# Mutations in a minibinder against a rosid branched-chain-amino-acid aminotransferase

The target, a branched-chain-amino-acid aminotransferase from rosids or possibly one domain of it, has this sequence: MKCEKGEKFSHGNLIRYGTFDVSPAAGILNYRQGIFEGLKEYRTEERSILLFRPEENALRMKAGADRLCMTSPSVEQFIKAVKDTVLANKCWVPPAGRGTLYLRPLLMGTGATLGVGLSTEYTFLIYCSPVSNYHKVCYRYAFYLQHN

The starting design is a 74-residue minibinder: SSYIREPIEIDGQKMILVKMTPAQRRKAEARSRRLEAIAAAQGSFFLFQLLQQEADDKDFDALIKEVREEERQR

Predicted starting complex, target first:
Amino acid sequence: MKCEKGEKFSHGNLIRYGTFDVSPAAGILNYRQGIFEGLKEYRTEERSILLFRPEENALRMKAGADRLCMTSPSVEQFIKAVKDTVLANKCWVPPAGRGTLYLRPLLMGTGATLGVGLSTEYTFLIYCSPVSNYHKVCYRYAFYLQHN
Amino acid sequence: SSYIREPIEIDGQKMILVKMTPAQRRKAEARSRRLEAIAAAQGSFFLFQLLQQEADDKDFDALIKEVREEERQR
Repeated sequence: MKCEKGEKFSHGNLIRYGTFDVSPAAGILNYRQGIFEGLKEYRTEERSILLFRPEENALRMKAGADRLCMTSPSVEQFIKAVKDTVLANKCWVPPAGRGTLYLRPLLMGTGATLGVGLSTEYTFLIYCSPVSNYHKVCYRYAFYLQHN
Repeated sequence: SSYIREPIEIDGQKMILVKMTPAQRRKAEARSRRLEAIAAAQGSFFLFQLLQQEADDKDFDALIKEVREEERQR
């Protein structure tokens, strides 16, 4: 079964971590129209940042979006968003052996339209947090927002 | 794990882009179908997402173990 979507995702922007407004009618709140992913980045002893299989997360989000009849970013848009988010937060990637930078991509139906049909608007974002081996340390996150 | 490790550099920051080989992708797809079947027995797309994240964590931990061993041998 093929879902027809209205618009492709526009360019994304790096923004500060924060909150955003959501209509009470949004599909994420009413119909669980949401998909999350998770991926980890690791700093090596040579100080390179290892990006663990972001294409696999992109493909999986796209497949899940197709199943749920949601608009999703392209694989290329997803991977660019990951790279931009990690680069903007490179100083928050723990040293080798001390933890990882965890990224949480999130795709949500955010259109203000009640009904069993497709959402009129979708939001894609990534937020991130360093996670230590022994304790989570909460730092300010970079917030990457992408919408159609 | 014999992932493809593609070095890249963005704005002076060196990164390593880790990718699956075609063989690894086929194996991961088979695992994903099994996890999806488990989740479908309970009618839960959310459970499918959680099971996938758990599998990713195990694959990640295996790679990091390899990277740290390589570093110890330098």

The binder meets the site in two main ways. Its second strand pairs with the target's backbone at Ile49, Leu51 and Arg53, placing side chains against Leu51 and Leu87. Its second helix lies across the target's Phe36, Tyr42 and Phe52 and forms salt bridges with Lys40, Arg53 and Arg60. The binder's first helix adds salt bridges to the target's Glu55, Glu56 and Arg67.

All structures and binding effects described here come from structure prediction, not from laboratory tests. Each trial makes one mutation in the working design, the best so far, and is compared with it.

## Trial 1: A30E

The model suggests that A30E leaves affinity for the target lower than before. Position 30, in the binder's first helix, has no persistent contact with the target as either alanine or glutamate, so the contacts do not explain the decline. Ala30 stays.

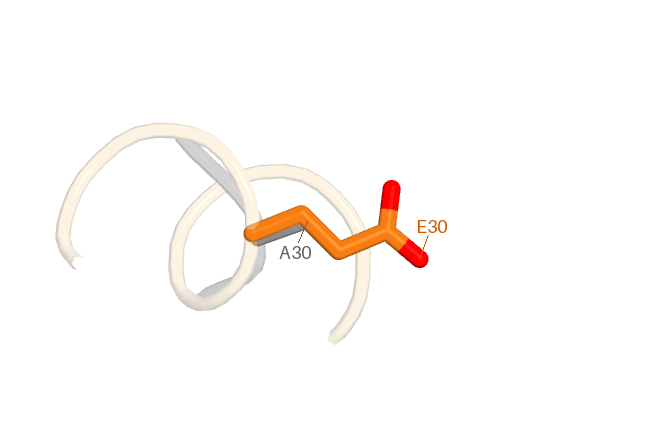
A30E, with the old side chain in gray and the new in orange; target residues, blue in these close-ups, are too distant to appear. Here and below, any dashes link polar atoms that lie close in one sampled model; the text follows the consensus of the predictions, so the two can differ.

## Trial 2: F48V

As a result of F48V, predicted affinity falls. Phe48, in the binder's second helix, only grazes the target's Arg67, and the smaller valine makes no lasting contact. The ring may matter through that light touch or by supporting the binder's own fold, and it is retained.

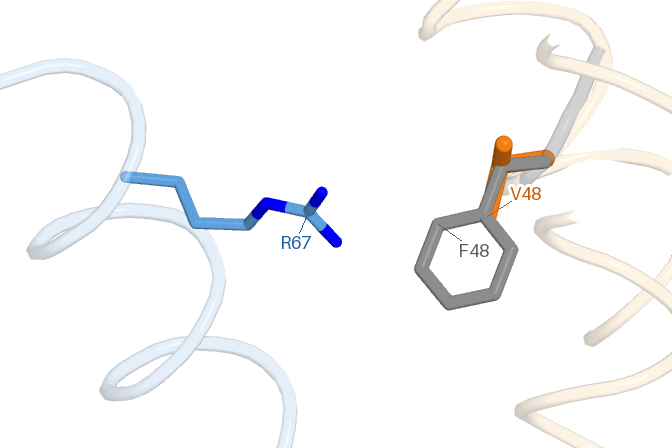
F48V beside the target's Arg67.

## Trial 3: D56Y

The short version for D56Y: worse predicted binding. Asp56, in the binder's second helix, forms salt bridges with the target's Arg53 and Arg60, despite lying near its Glu37. Tyrosine instead rests against the target's Leu39, Lys40 and Phe52 and hydrogen-bonds to the backbone of the latter two. The binder's Gln53 also loses its contacts with Phe36 and Glu37. The new interactions apparently cannot repay these losses, and Asp56 remains.

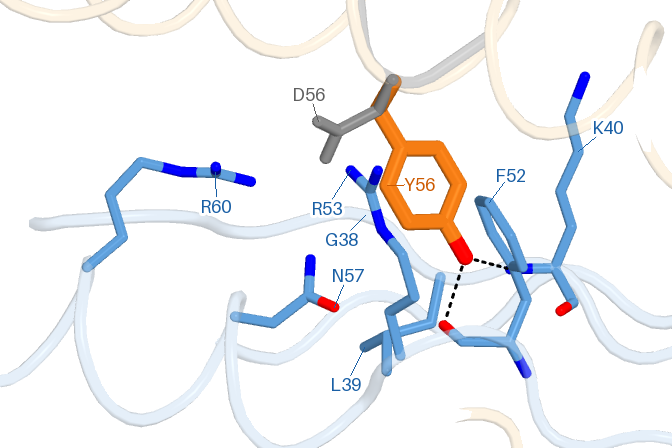
D56Y among target residues including Leu39, Lys40, Phe52, Arg53 and Arg60.

## Trial 4: M20Y

The model suggests that M20Y leaves affinity about where it was. Met20, in a binder loop, lies against the target's Arg53 and Glu56. Tyrosine keeps both contacts and adds a hydrogen bond to Arg53, but the binder's Tyr3 loses its hold on that arginine, and its Gln53 no longer packs against Gly38. Gain and loss seem to cancel, so Met20 is kept.

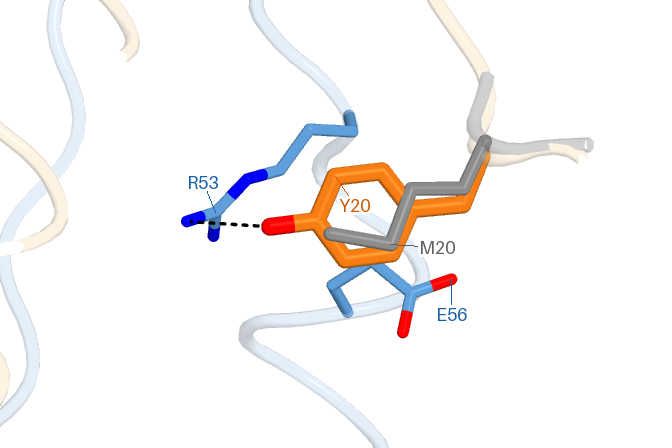
M20Y with the target's Arg53 and Glu56.

## Trial 5: F48Q

With F48Q, affinity is predicted to drop. Like valine, glutamine gives up the faint contact between the binder's Phe48 and the target's Arg67. Since neither a small nonpolar nor a flexible polar residue matches phenylalanine, aromatic bulk may be what this position needs. Phe48 stays.

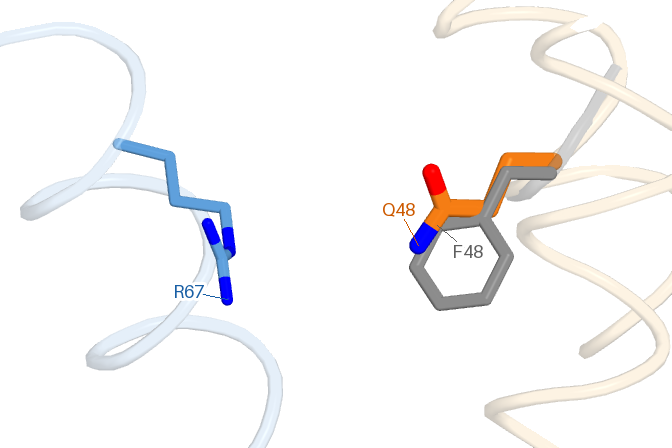
F48Q near the target's Arg67.

## Trial 6: R26A

In short, R26A is predicted to bind better. Neither arginine nor alanine at this position in the binder's first helix engages the target consistently, so the contacts offer no explanation. Alanine favors helices, and removing a charge from an arginine-rich stretch may steady this one. R26A enters the working design.

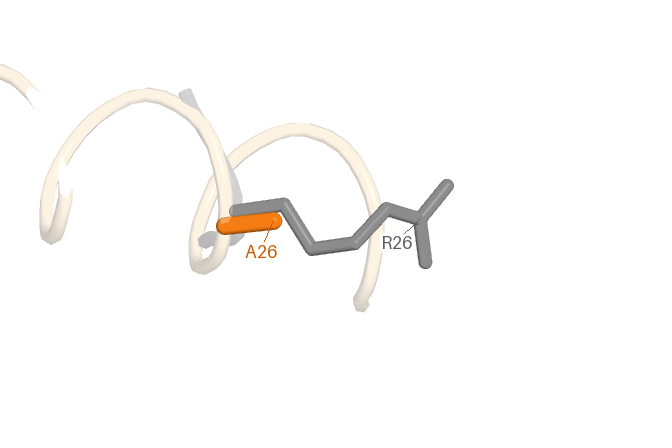
R26A, with no target residue close enough to be drawn.

## Trial 7: L63V

The model suggests that L63V lowers affinity. Leu63, in the binder's second helix, sits against the target's Leu50 and Phe52, whereas the shorter valine reaches only Phe52. The lost nonpolar contact is a plausible cause, and valine's branching also suits a helix less well. Leu63 is retained.

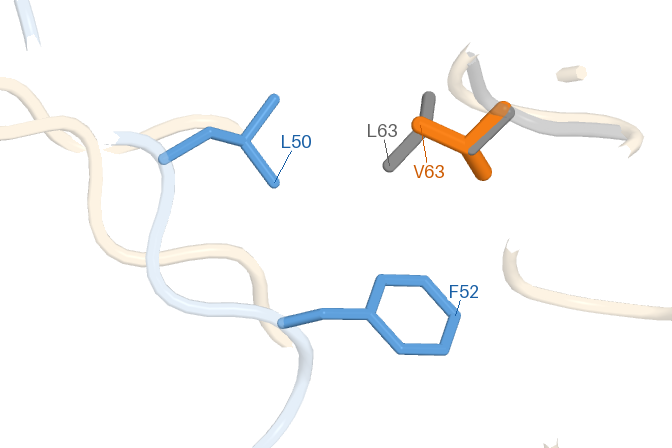
L63V with the target's Leu50 and Phe52.

## Trial 8: D59N

As a result of D59N, much of the predicted affinity is lost. Asp59, in the binder's second helix, lies against the target's Phe52 and Arg53 and forms a salt bridge with the arginine. With asparagine, the model cannot place the binder reliably, so the new contacts are unknown. The two side chains are similar in shape, which points to the negative charge as the important feature. Asp59 stays.

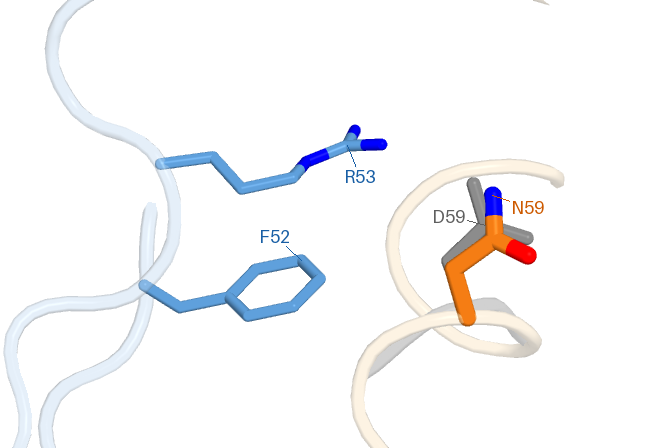
D59N beside the target's Phe52 and Arg53.

## Trial 9: M15H

The short version for M15H: binding is expected to be much worse. Met15, on the binder's second strand, nestles among the target's Ile49, Leu51 and Leu87. Histidine touches Ile49 and hydrogen-bonds to its backbone but loses both leucines, while the binder's Phe45 gains contact with Arg67. A polar ring appears poorly suited to this hydrophobic patch, and the mutation is dropped.

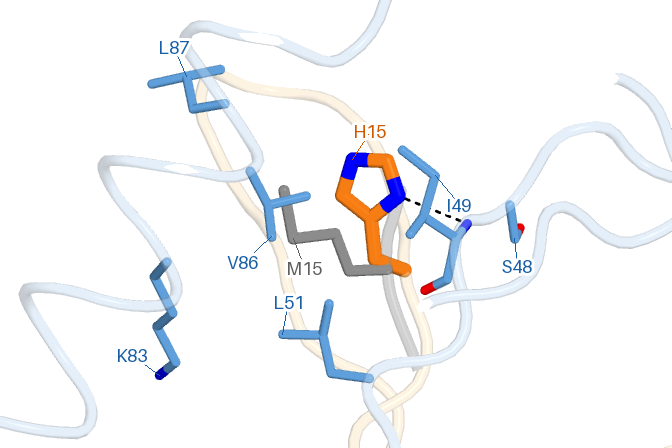
M15H among target residues including Ile49, Leu51 and Leu87.

## Trial 10: R25N

The model suggests that R25N leaves affinity far lower than before. Arg25, in the binder's first helix, forms salt bridges with the target's Glu55 and Glu56. The short, neutral asparagine merely brushes Glu56. The binder's Phe45 picks up contacts with the target's Gly64 and Arg67, but these apparently do not make up for the missing charge pairing. Arg25 remains.

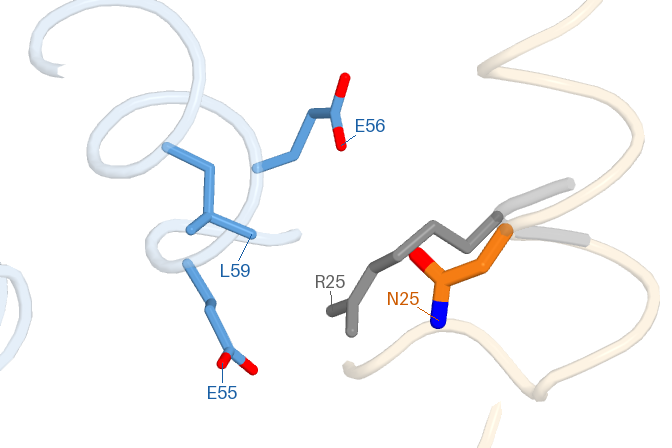
R25N with the target's Glu55, Glu56 and Leu59.

## Trial 11: Q53H

As a result of Q53H, predicted affinity falls steeply. Gln53, in the binder's second helix, lies against the target's Phe36 and Gly38 and hydrogen-bonds to Glu37 and the Gly38 backbone. Histidine still touches these residues but trades those hydrogen bonds for one to the target's Arg60. Glutamine's flexible amide probably fits this loop in a way a rigid ring cannot, and it is kept.

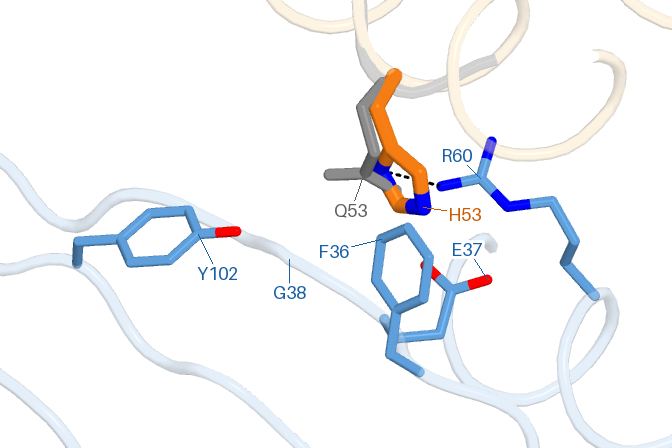
Q53H with target residues including Phe36, Glu37, Gly38 and Arg60.

## Trial 12: R25F

In brief, R25F is predicted to bind much less well. Phenylalanine rests against the target's Glu55 and Leu59 but cannot reproduce the salt bridges of the binder's Arg25. Together with R25N, this suggests that the acidic patch calls for a positive charge, which neither polarity nor bulk replaces. Arg25 stays.

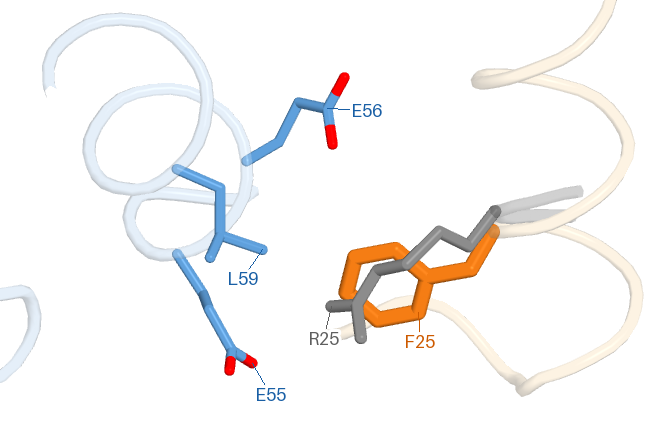
R25F beside the target's Glu55, Glu56 and Leu59.

## Trial 13: E36K

The model suggests that E36K weakens affinity for the target. Glu36, in the binder's first helix, forms a salt bridge with the target's Arg67, while lysine finds no stable partner. Reversing the charge removes an attraction and may introduce repulsion, so Glu36 is retained.

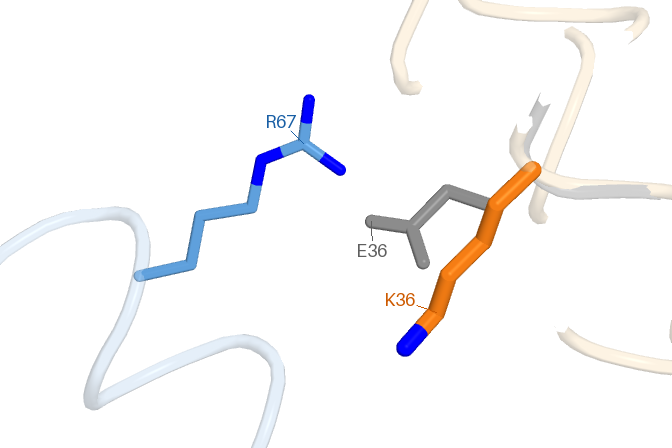
E36K with the target's Arg67.

## Trial 14: Q13N

With Q13N, predicted affinity is neither appreciably gained nor lost. Gln13, on the binder's second strand, hydrogen-bonds to the backbone of the target's Arg47 and touches Ile49, Leu87 and Lys90. The shorter asparagine loses Arg47 and Ile49 but keeps the others and hydrogen-bonds to Lys90. The binder's Asp11 also loses contact with Leu87. The exchange appears roughly even, and Gln13 remains.

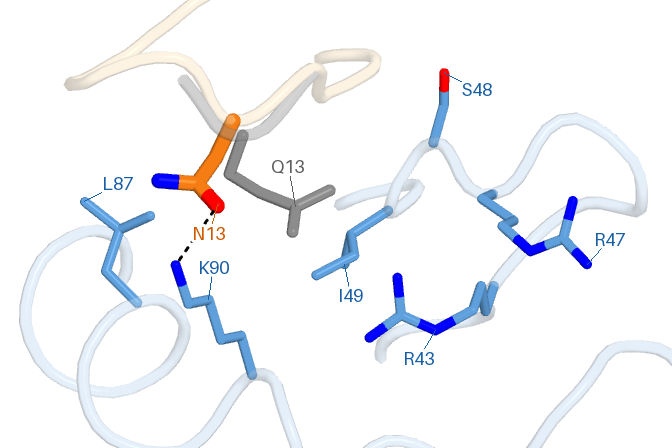
Q13N among target residues including Arg47, Ile49, Leu87 and Lys90.

## Trial 15: M20K

The short version for M20K: predicted binding is far weaker. The binder's Met20 lies against the target's Arg53 and Glu56, but the lysine variant yields no trustworthy arrangement of the complex. Because neutral tyrosine is tolerated, a positive charge beside Arg53 may be the problem, even with Glu56 nearby. Met20 stays.

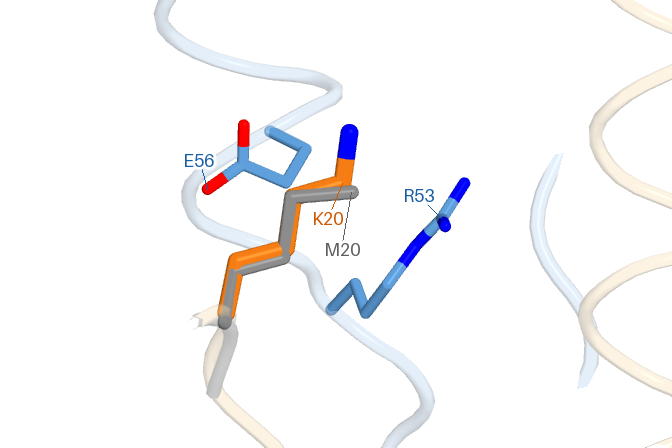
M20K with the target's Arg53 and Glu56.

## Trial 16: M15F

The model suggests that M15F leaves affinity higher than before. Phenylalanine preserves the contacts of the binder's Met15 with the target's Ile49, Leu51 and Leu87 and also reaches Val86. The contrast with histidine suggests that a ring helps here when it is nonpolar and fills the patch more completely. M15F joins R26A in the working design.

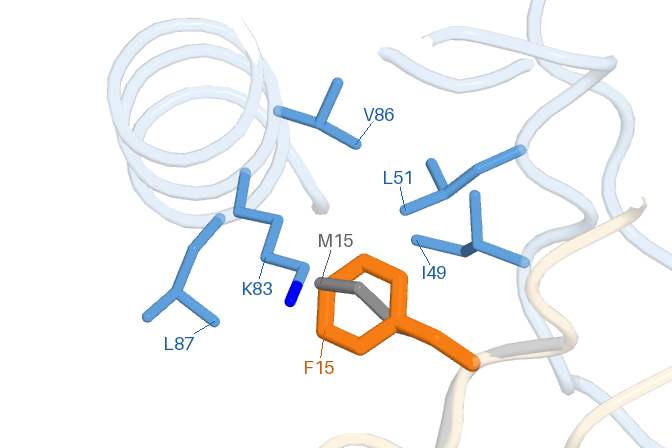
M15F among target residues including Ile49, Leu51, Val86 and Leu87.

## Trial 17: K14P

As a result of K14P, predicted affinity drops sharply. Lys14, on the binder's second strand, touches the target's Ser48 and pairs with the Ile49 backbone. Proline keeps both interactions, and the binder's Ile16 gains contact with Leu50, so the contacts do not account for the result. Proline's constrained backbone and missing amide hydrogen may destabilize the binder's sheet. Lys14 is kept.

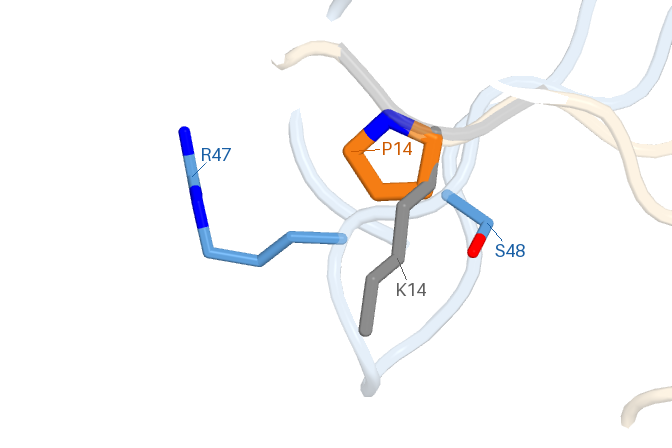
K14P beside the target's Arg47 and Ser48.

## Trial 18: L35N

In short, L35N is expected to bind better. Position 35, in the binder's first helix, has no sustained contact with the target before or after the mutation, which leaves the gain unexplained by the interface. L35N is carried forward.

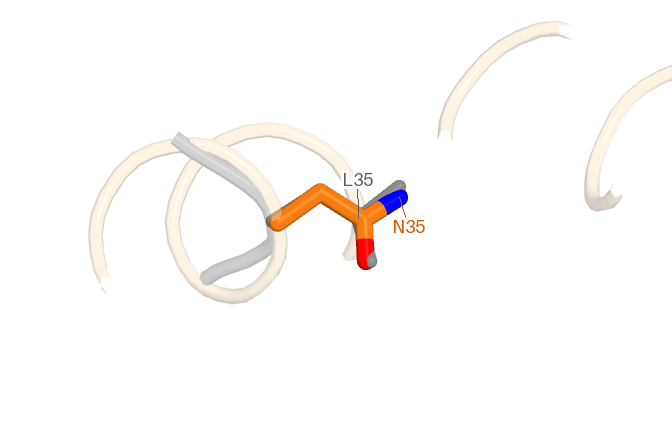
L35N, with no target residue near enough to be shown.

## The final design

The best design combines M15F, R26A and L35N and is predicted to bind far better than the start, with a confidently modelled interface. Of these mutated residues, only Phe15 contacts the target.

Its sequence is: SSYIREPIEIDGQKFILVKMTPAQRAKAEARSRRNEAIAAAQGSFFLFQLLQQEADDKDFDALIKEVREEERQR

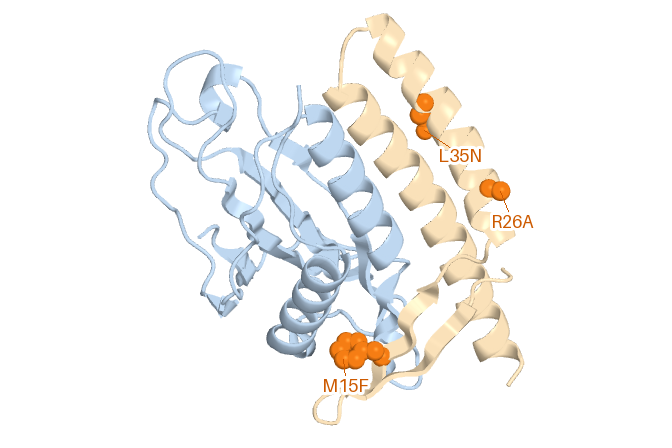
The final complex, with the target in pale blue, the binder in pale orange and the side chains changed by M15F, R26A and L35N as orange spheres.

## What this target wants from a binder

The predictions favor a strand paired with the target's Ile49 to Arg53 segment, with a large nonpolar side chain at binder position 15 to cover Ile49, Leu51, Val86 and Leu87. On the second helix, they favor leucine at 63 against the target's Leu50 and Phe52, glutamine at 53 to hydrogen-bond with the Glu37 and Gly38 loop, and phenylalanine at 48. The binder's Phe45, Phe46 and Phe60 also line the modelled interface, though they are not varied here.

Complementary charges appear central. The model prefers aspartates at binder positions 56 and 59 facing the target's Arg53, with Asp56 also reaching Arg60. It likewise prefers arginine at 25 facing the target's Glu56, and glutamate at 36 facing Arg67. There is some latitude for asparagine at 13 and tyrosine at 20, and positions away from the interface can shift predicted binding in either direction.

The changes to avoid, on these predictions, are neutralizing or reversing those paired charges, histidine at 15 or 53, lysine at 20, proline at 14, glutamate at 30 and smaller side chains at 48 or 63.